Target, a bacterial riboflavin kinase: MNKINKIITGTVLLGQNKGTLTGARTANLDTILAKDLNKGLYSCKVILDKNEYAGLLFFGHNSLSDKDCLEVHILNFDKDIYGKQINIVINKFLRPEIKFDNIDDLKKQIKKDLSLI

Starting antibody Fv: VH: QVHLVQSGSELKKPGASVKVSCKASGYKFTDQAMKWVRQAPGQGLEWMGWIDAYTGQTAYAQGFTGRFVFSLDTSVDTAFLEISSLKTEDTGIYYCATPGGKPYTPFGYNDGKGNVWGRGTLVTVSS VL: QSVLTQPPSASGTPGQSVNISCSGSSSNIGRQSVYWYQQLPGTAPKLLIYRNDKRASGVPDRFSGSKSDTSASLAISGLRSEDEADYYCATWDVNIDTKLFGGGTKLTVL

Computed backbone of the complex, before any changes:
């Protein structure tokens, strides 16, 4: 069990919805905020405007752009928050980056990840 | 095995248009982005951007937001680069490249074998 | 400045080692993963190193990558004549939001 007691604070950067298959938005953050993290998927709590939300934090490589990225998906939340400052309380390392042979297997894994939070 | 087969050389005059094709095989085409890179004669590599074959979304590098259009025909697993209003400085080799057959998503990375490149298409623009 | 600077040339003798440098800034190499490409004459580029220090599939272990602060290096040990090529570093630059390639280094094996 990987226990993480880290809070990161960042401003939401302009990003693209790059075909997320859950219909869920992700908020992009500056990767410098994750300099001490292993790449992978984390459960987290997101604090925005005095409200708390469950979330998934992804730190890894974006093979579309060849860019490292730090992204958070906020559960039960569907607003554009570009430019807003958020706090992310990182709870638990869920898994490393996973190699997939096709997008259907990735969709199944994302559904599994979401079921854990 | 992943392969990218690009269309043949083009000779054009300034002001014309060109459409370069990149036919993919050896992976599920809609699982990947197609990336485009330019190399002017005797020069280095220049990033142009990408198109996501699943969503059709594009991203263009700053110098390529006007006359350059990425597109797809998923029925024949082919990506296209169209350049309009050609200028002599558009002369160069245009490469397509893909991450090696593994998909991208915001929740998971393709930790594949690395990039696969087409052989390039020479576009010559001269008056 | 959003430029990756490489020496324009490098040389070595068979069996020796060479290093090819790539200088950038905090907006690119200092924040983002570095890639290295080999381009043999008349051919398309080939990925050698990804994510700073990981070898692409089929790349021999005599090729290695590293980075420190805002600089990166490609090391080639046991130099062979077939290593004669152009070598490019690449990384993302967050200030101009694009991928950069270095100017390239022509390696000659004497």
């Amino acid at each position: 069990m990987n226990k993480i007691n880290k809070i990161i604070t960042g401003t939401v950067l302009l990003g693209q919805n790059k075909g997320t298959l859950t219909g869920a938005r992700t908020a992009n953050l500056d990767t410098i905020l994750a300099k001490d993290l292993n790449k992978g998927l984390y459960s987290c709590k997101v604090i925005l405007d005095k409200n708390e939300y469950a979330g998934l934090l992804f730190f890894g490589h974006n093979s579309l752009s060849d860019k490292d990225c730090l992204e958070v998906h906020i559960l039960n939340f569907d607003k554009d928050i570009y430019g807003k400052q958020i706090n992310i309380v990182i709870n638990k390392f869920l898994r490393p980056e996973i190699k997939f042979d096709n997008i259907d297997d990735l969709k199944k894994q994302i559904k599994k990840d979401l079921s854990l939070i | 095995q992943v392969h990218l087969v690009q269309s043949g050389s083009e000779l054009k005059k300034p002001g014309a248009s060109v459409k370069v094709s990149c036919k993919a095989s050896g992976y599920k085409f809609t699982d990947q982005a197609m990336k485009w890179v330019r190399q002017a004669p005797g020069q280095g590599l220049e990033w142009m951007g990408w198109i996501d074959a699943y969503t059709g979304q594009t991203a263009y590098a700053q110098g390529f937001t006007g006359r350059f259009v990425f597109s797809l025909d998923t029925s024949v697993d082919t990506a296209f680069l169209e350049i309009s209003s050609l200028k002599t400085e558009d002369t160069g080799i245009y490469y397509c490249a893909t991450p090696g057959g593994k998909p991208y998503t915001p929740f998971g990375y393709n930790d594949g074998k690395g990039n696969v490149w087409g052989r390039g298409t020479l576009v010559t623009v001269s008056s | 400045q959003s430029v990756l600077t490489q020496p324009p040339s490098a040389s070595g003798t068979p069996g020796q080692s060479v290093n090819i440098s790539c200088s950038g800034s905090s907006s690119n190499i200092g924040r983002q993963s570095v890639y290295w490409y080999q381009q043999l004459p008349g051919t398309a580029p080939k990925l050698l190193i990804y994510r700073n220090d990981k070898r692409a599939s089929g790349v021999p272990d005599r090729f290695s990558g590293s980075k420190s602060d805002t600089s990166a290096s490609l090391a080639i040990s046991g130099l062979r004549s077939e290593d004669e090529a152009d070598y490019y570093c690449a990384t993302w630059d967050v200030n101009i939001d694009t991928k950069l390639f270095g100017g390239g280094t022509k390696l000659t094996v004497l």

Residues are numbered sequentially along each chain; antibody residues carry VH or VL, and the rest are the target's. The structures and binding outcomes all came from computation, and none was checked by experiment.

Both chains gripped the stretch from His61 to Asp68, with VH gathered around Leu64 and VL around the charged end. CDR-H3 also reached the Glu97–Asn102 loop and a largely hydrophobic patch containing Leu41 and Ile110.

## Step 1: VH P103A and D111G

In CDR-H3, VH Pro103 lay against Phe100 and Asn102, and VH Asp111 against Lys99. The double variant was predicted to engage the target more strongly than the starting design did, and became the incumbent. The alanine settled on Leu64, while the glycine only grazed Lys99. A more flexible loop may have seated better, though neither swap was tested alone.

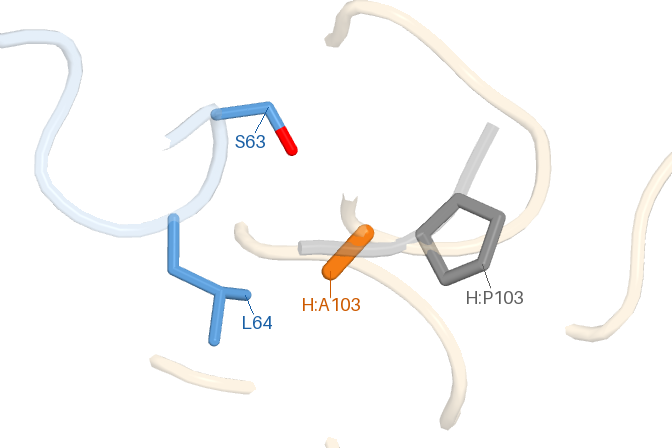
VH P103A beside Ser63 and Leu64, with the old side chain gray, the new one orange and target residues blue. The close-ups each come from a single predicted structure, whose polar contacts are dashed; the text goes by what most predictions agree on, which may be fewer bonds.

## Step 2: VH D52N and VL S33G

VH Asp52 (CDR-H2) rested on Leu64, and VL Ser33 (CDR-L1) hydrogen-bonded to Lys39 and Asp68. These swaps seemed to leave predicted affinity lower. No reliable pose emerged, so losing the serine hydroxyl is only a possible explanation.

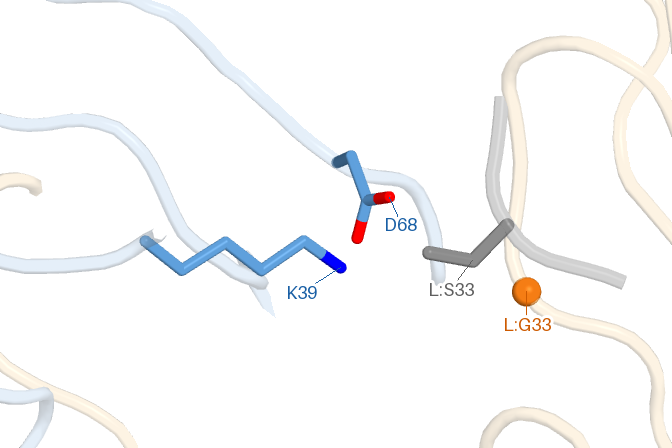
VL S33G near Lys39 and Asp68.

## Step 3: VH D52L and VL Y35D

VH Asp52 was replaced again, along with VL Tyr35 (CDR-L1), a hydrogen-bond partner of His61. The computed affinity trailed the incumbent's, and the variant could not be placed with confidence. A short aspartate would probably struggle to reach His61, but the leucine could also have been responsible.

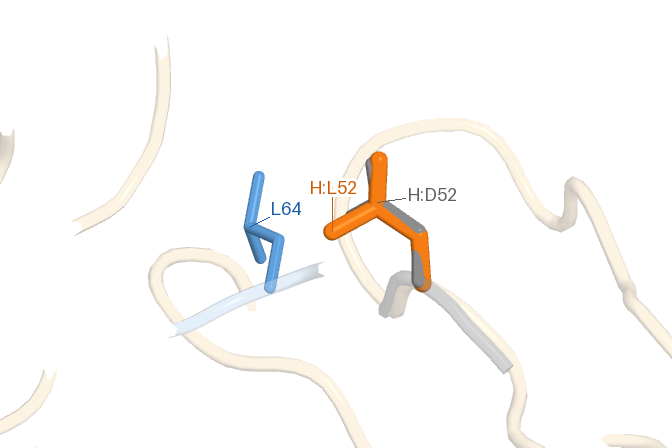
VH D52L beside Leu64, with the variant laid onto the earlier pose.

## Step 4: VH A33G and K102A

VH Ala33 (CDR-H1) touched Leu64, whereas VH Lys102 (CDR-H3) by then had no stable partner. This variant was predicted to engage the target far more strongly, and both swaps were kept. The new residues merely brushed Leu64 and Ser63, but VH Lys35 now packed against Leu64, VH Pro99 against Ser63 and VH Tyr104 against Ile103. Trimming side chains probably let their neighbours close in.

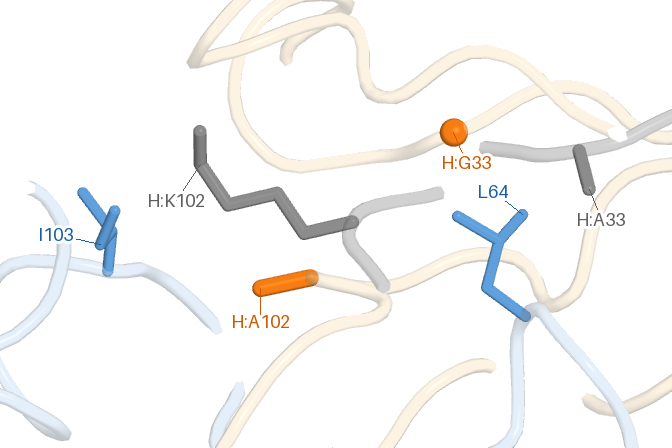
VH A33G and K102A with Leu64 and Ile103.

## Step 5: VH P106T and VL Q32L

VH Pro106 (CDR-H3) sat on Thr22 and Thr26, while VL Gln32 (CDR-L1) lay along Asp68 and hydrogen-bonded to its backbone. The pair left predicted affinity much lower. The threonine shifted to Phe58 and bonded to Arg95; the leucine still touched Asp68 but could not supply the hydrogen bond. That loss, or the displaced CDR-H3, may have been the cost.

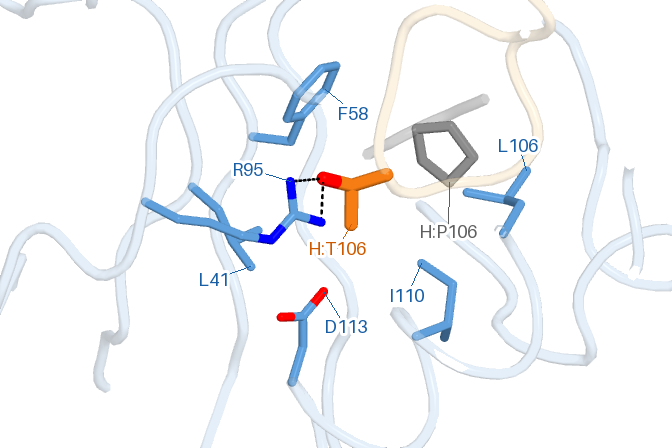
VH P106T among Leu41, Phe58, Arg95 and Ile110.

## Step 6: VL R31N and Q32D

In CDR-L1, VL Arg31 formed a salt bridge with Asp30 and a backbone hydrogen bond to Thr31, next to VL Gln32 on Asp68. The modelled affinity fell short of the incumbent's. The asparagine bonded to Thr31 but gave up the salt bridge, and the aspartate kept the hydrogen bond while placing its charge beside Asp68. This acidic edge probably disfavours a more negative loop.

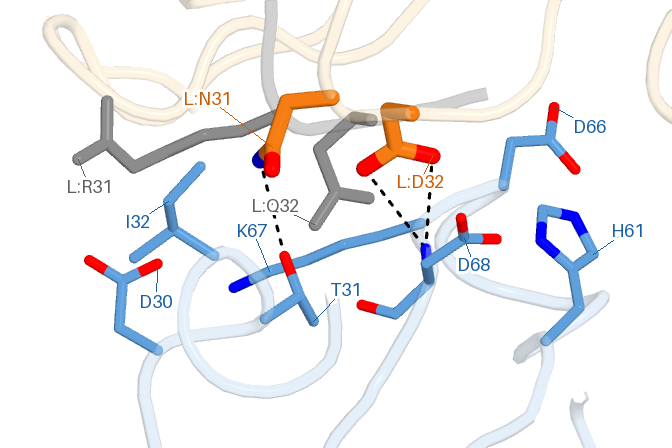
VL R31N and Q32D facing Asp30, Thr31 and Asp68.

## Step 7: VH G33D and F107L

VH Gly33 just reached Leu64, and VH Phe107 (CDR-H3) nestled among Ala24, Leu41, Leu56, His73 and Ile110. The variant was predicted to engage the target far less strongly, and gave no trustworthy pose. A carboxylate crowding Leu64 or an underfilled hydrophobic pocket could each account for that.

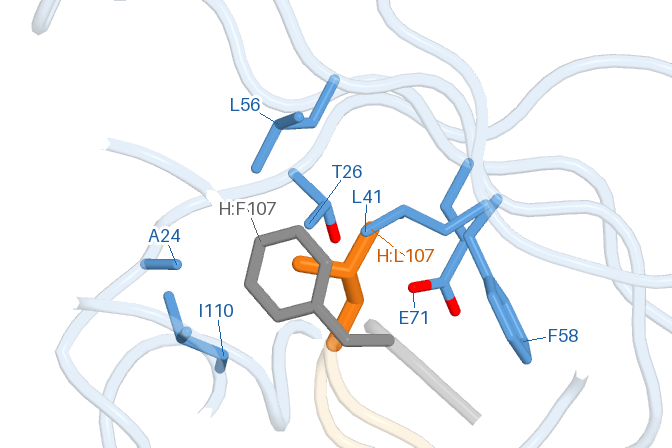
VH F107L with Ala24, Leu41, Leu56 and Ile110.

## Step 8: VH Y109F and VL R51K

VH Tyr109 (CDR-H3) contacted His61, Glu97 and Lys99. VL Arg51 (CDR-L2) lay on His61 and paired with Glu97, close to the like-charged Lys39. Predicted affinity stayed about where it was, so the incumbent stood. The phenylalanine moved to Phe58, Arg95 and Phe100, and the lysine preserved the His61 contact and salt bridge, suggesting that either cation could serve.

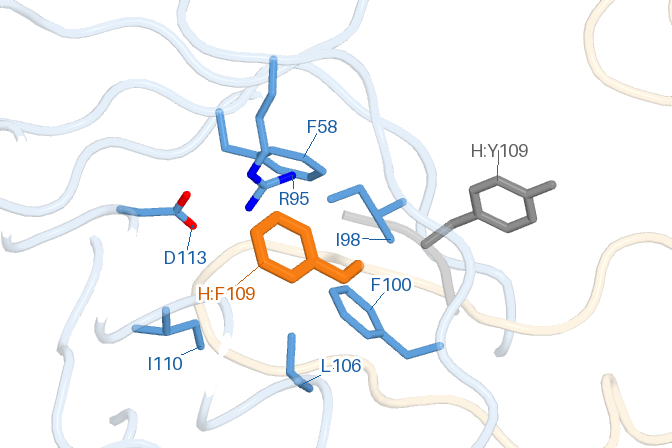
VH Y109F near Phe58, Arg95 and Phe100.

## Step 9: VH Y104S and P106M

In CDR-H3, VH Tyr104 covered Leu21, Ile103 and Leu106, and VH Pro106 touched Thr22 and Thr26. The computed affinity exceeded the incumbent's, and both swaps went forward. The serine kept Leu21 and made a backbone hydrogen bond to Asn62, the methionine lay on Thr26, and VH Lys28 gained a salt bridge to Asp104. Shedding the ring and the proline may together have let the loop relax against the surface.

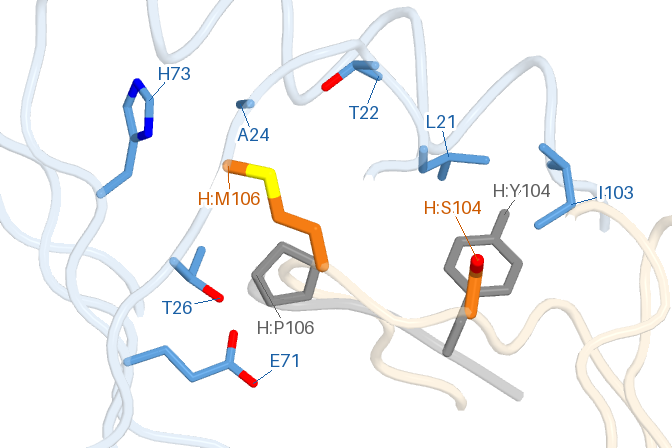
VH Y104S and P106M with Leu21, Thr22, Thr26 and Ile103.

## Step 10: VH D52N and G101N

VH Asp52 still rested on Leu64, and VH Gly101 (CDR-H3) skimmed Phe100. This variant was predicted to engage the target less strongly than the incumbent did. Both asparagines made only glancing contacts, and VH Ala102 came off Asn102. The loop may have needed glycine's flexibility, although D52N had now appeared in two setbacks.

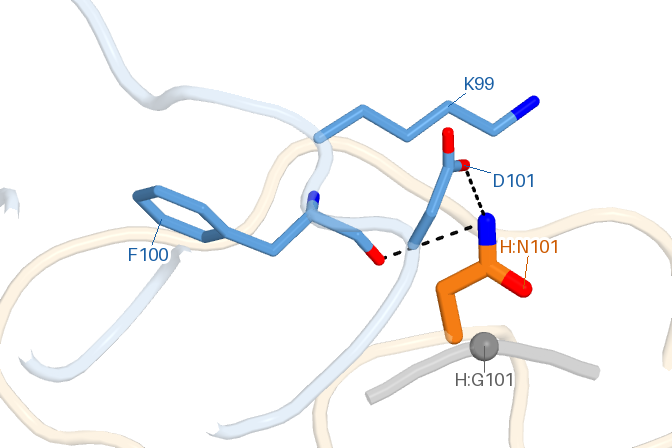
VH G101N alongside Lys99, Phe100 and Asp101.

## Step 11: VH A59P and P99E

VH Ala59 (CDR-H2) touched Gln16, and VH Pro99 (CDR-H3) packed against Ser63 and Leu64. These swaps left predicted affinity far lower. The new proline lost Gln16, while the glutamate kept Ser63, left Leu64 and approached Asp66. Charge repulsion is a likely cause, though proline could also have distorted CDR-H2.

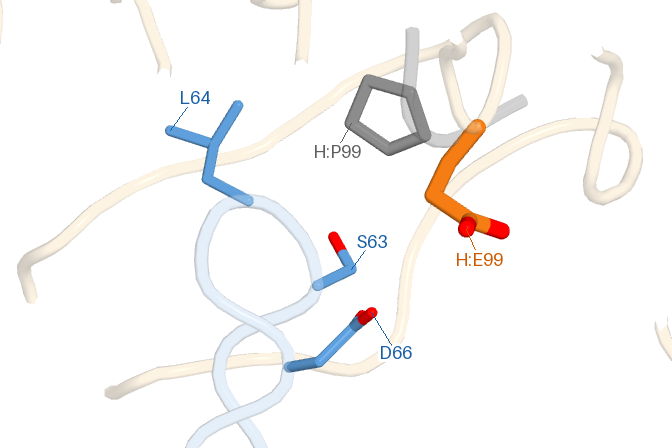
VH P99E near Ser63, Leu64 and Asp66.

## Step 12: VH P99A and Y109F

VH Pro99, on Ser63 and Leu64, was swapped together with VH Tyr109, which now lay along Glu97, Ile98 and Lys99. The modelled affinity roughly equalled the incumbent's, and neither swap was kept. The alanine held Leu64, so a small nonpolar residue apparently sufficed. The phenylalanine covered Ile98 through Phe100, and its backbone bonded to those of His61 and Ser63.

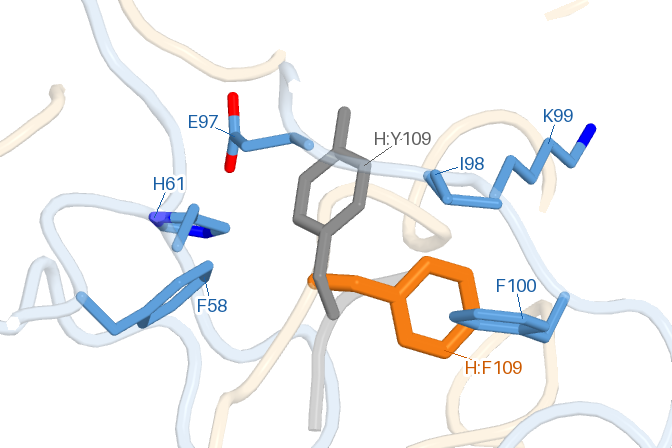
VH Y109F with His61, Ile98, Lys99 and Phe100.

## Step 13: VH Y109S and VL N95S

VH Tyr109 was taken from the same loop contacts, while VL Asn95 (CDR-L3) had no lasting partner. The variant was predicted to engage the target about as strongly, and the incumbent remained. VH Ser109 only grazed His61 and Ile98, and VL Ser95 stayed unengaged. The ring seemed dispensable, perhaps because VH Asn110 picked up His61.

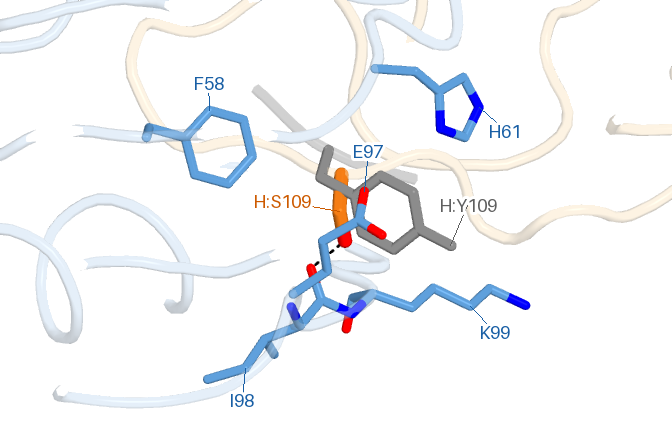
VH Y109S near His61, Glu97 and Ile98.

## Step 14: VH D52E and VL R51K

VH Asp52 lay on Leu64, and VL Arg51 on His61 and Glu97. Predicted affinity was essentially unchanged, and the swaps were not adopted. Both replacements kept those contacts. Of the substitutes for VH Asp52, only glutamate appeared in a variant that held level, hinting at a preference for an acid that the Leu64 contact does not explain.

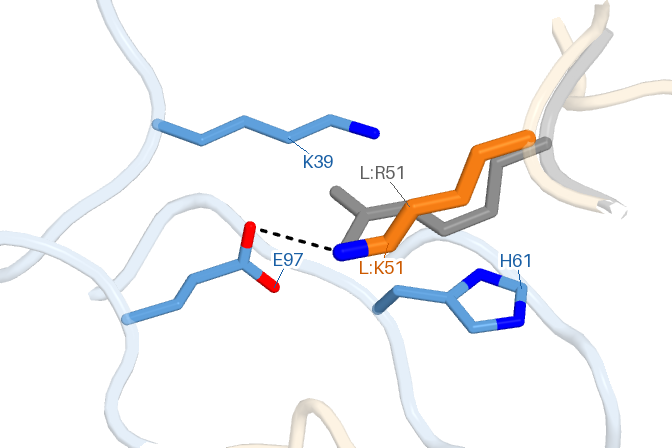
VL R51K with Lys39, His61 and Glu97.

## Step 15: VH Q57E and S104G

VH Gln57 (CDR-H2) brushed Asn17, Lys18 and Gly19, while VH Ser104 touched Leu21 and bonded to Asn62. The computed affinity about matched the incumbent's, which stayed in place. The glutamate remained peripheral, and the glycine lost Leu21 but kept the Asn62 bond, so the backbone probably mattered more than the serine side chain.

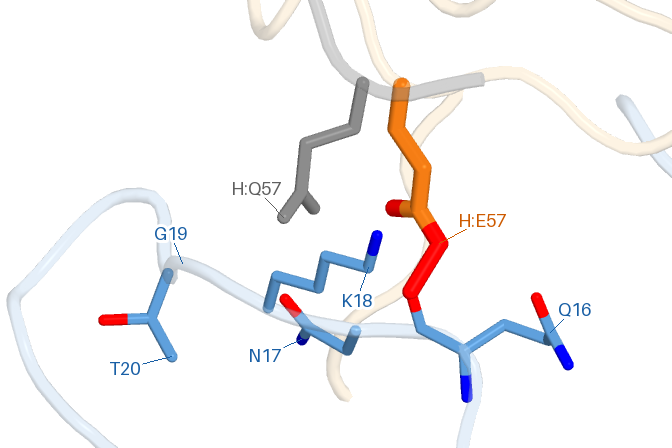
VH Q57E beside Gln16, Asn17, Lys18 and Gly19.

## What the target wants

The best design came from step 9 and carried VH A33G, K102A, P103A, Y104S, P106M and D111G. Its interface was confidently modelled, with predicted binding far better than at the start.

Final Fv: VH: QVHLVQSGSELKKPGASVKVSCKASGYKFTDQGMKWVRQAPGQGLEWMGWIDAYTGQTAYAQGFTGRFVFSLDTSVDTAFLEISSLKTEDTGIYYCATPGGAASTMFGYNGGKGNVWGRGTLVTVSS VL: QSVLTQPPSASGTPGQSVNISCSGSSSNIGRQSVYWYQQLPGTAPKLLIYRNDKRASGVPDRFSGSKSDTSASLAISGLRSEDEADYYCATWDVNIDTKLFGGGTKLTVL

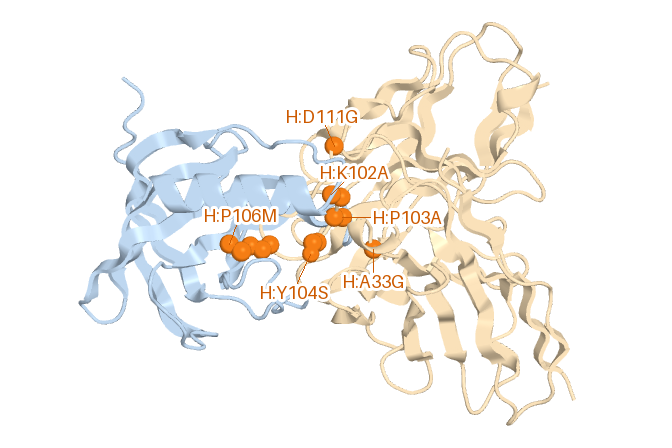
The final complex, with the target pale blue, the antibody pale orange and the changed side chains as orange spheres.

Every swap came paired, so preferences at single positions are inferences. The predictions favor small, uncharged residues at VH 33, 99 and 102–104, letting the antibody close around Asn62, Ser63 and Leu64. They favor keeping VH Phe107 in the pocket by Leu41, Leu56 and Ile110, with methionine beside it, as well as VH Gly101 and an acid at VH 52.

Around that core, they favor complementary charges: VH Lys35 and VL Lys99 at Asp66, VL Asp97 at Lys67, VL Arg31 at Asp30, and a cation at VL 51 for Glu97. VL Gln32, Ser33 and Tyr35 supplied hydrogen bonds to Asp68 and His61 that look worth preserving, whereas VH 57, VH 109 and VL 95 appeared tolerant. The main things to avoid are new acids beside Leu64, Asp66 or Asp68, and the loss of CDR-L1's polar contacts.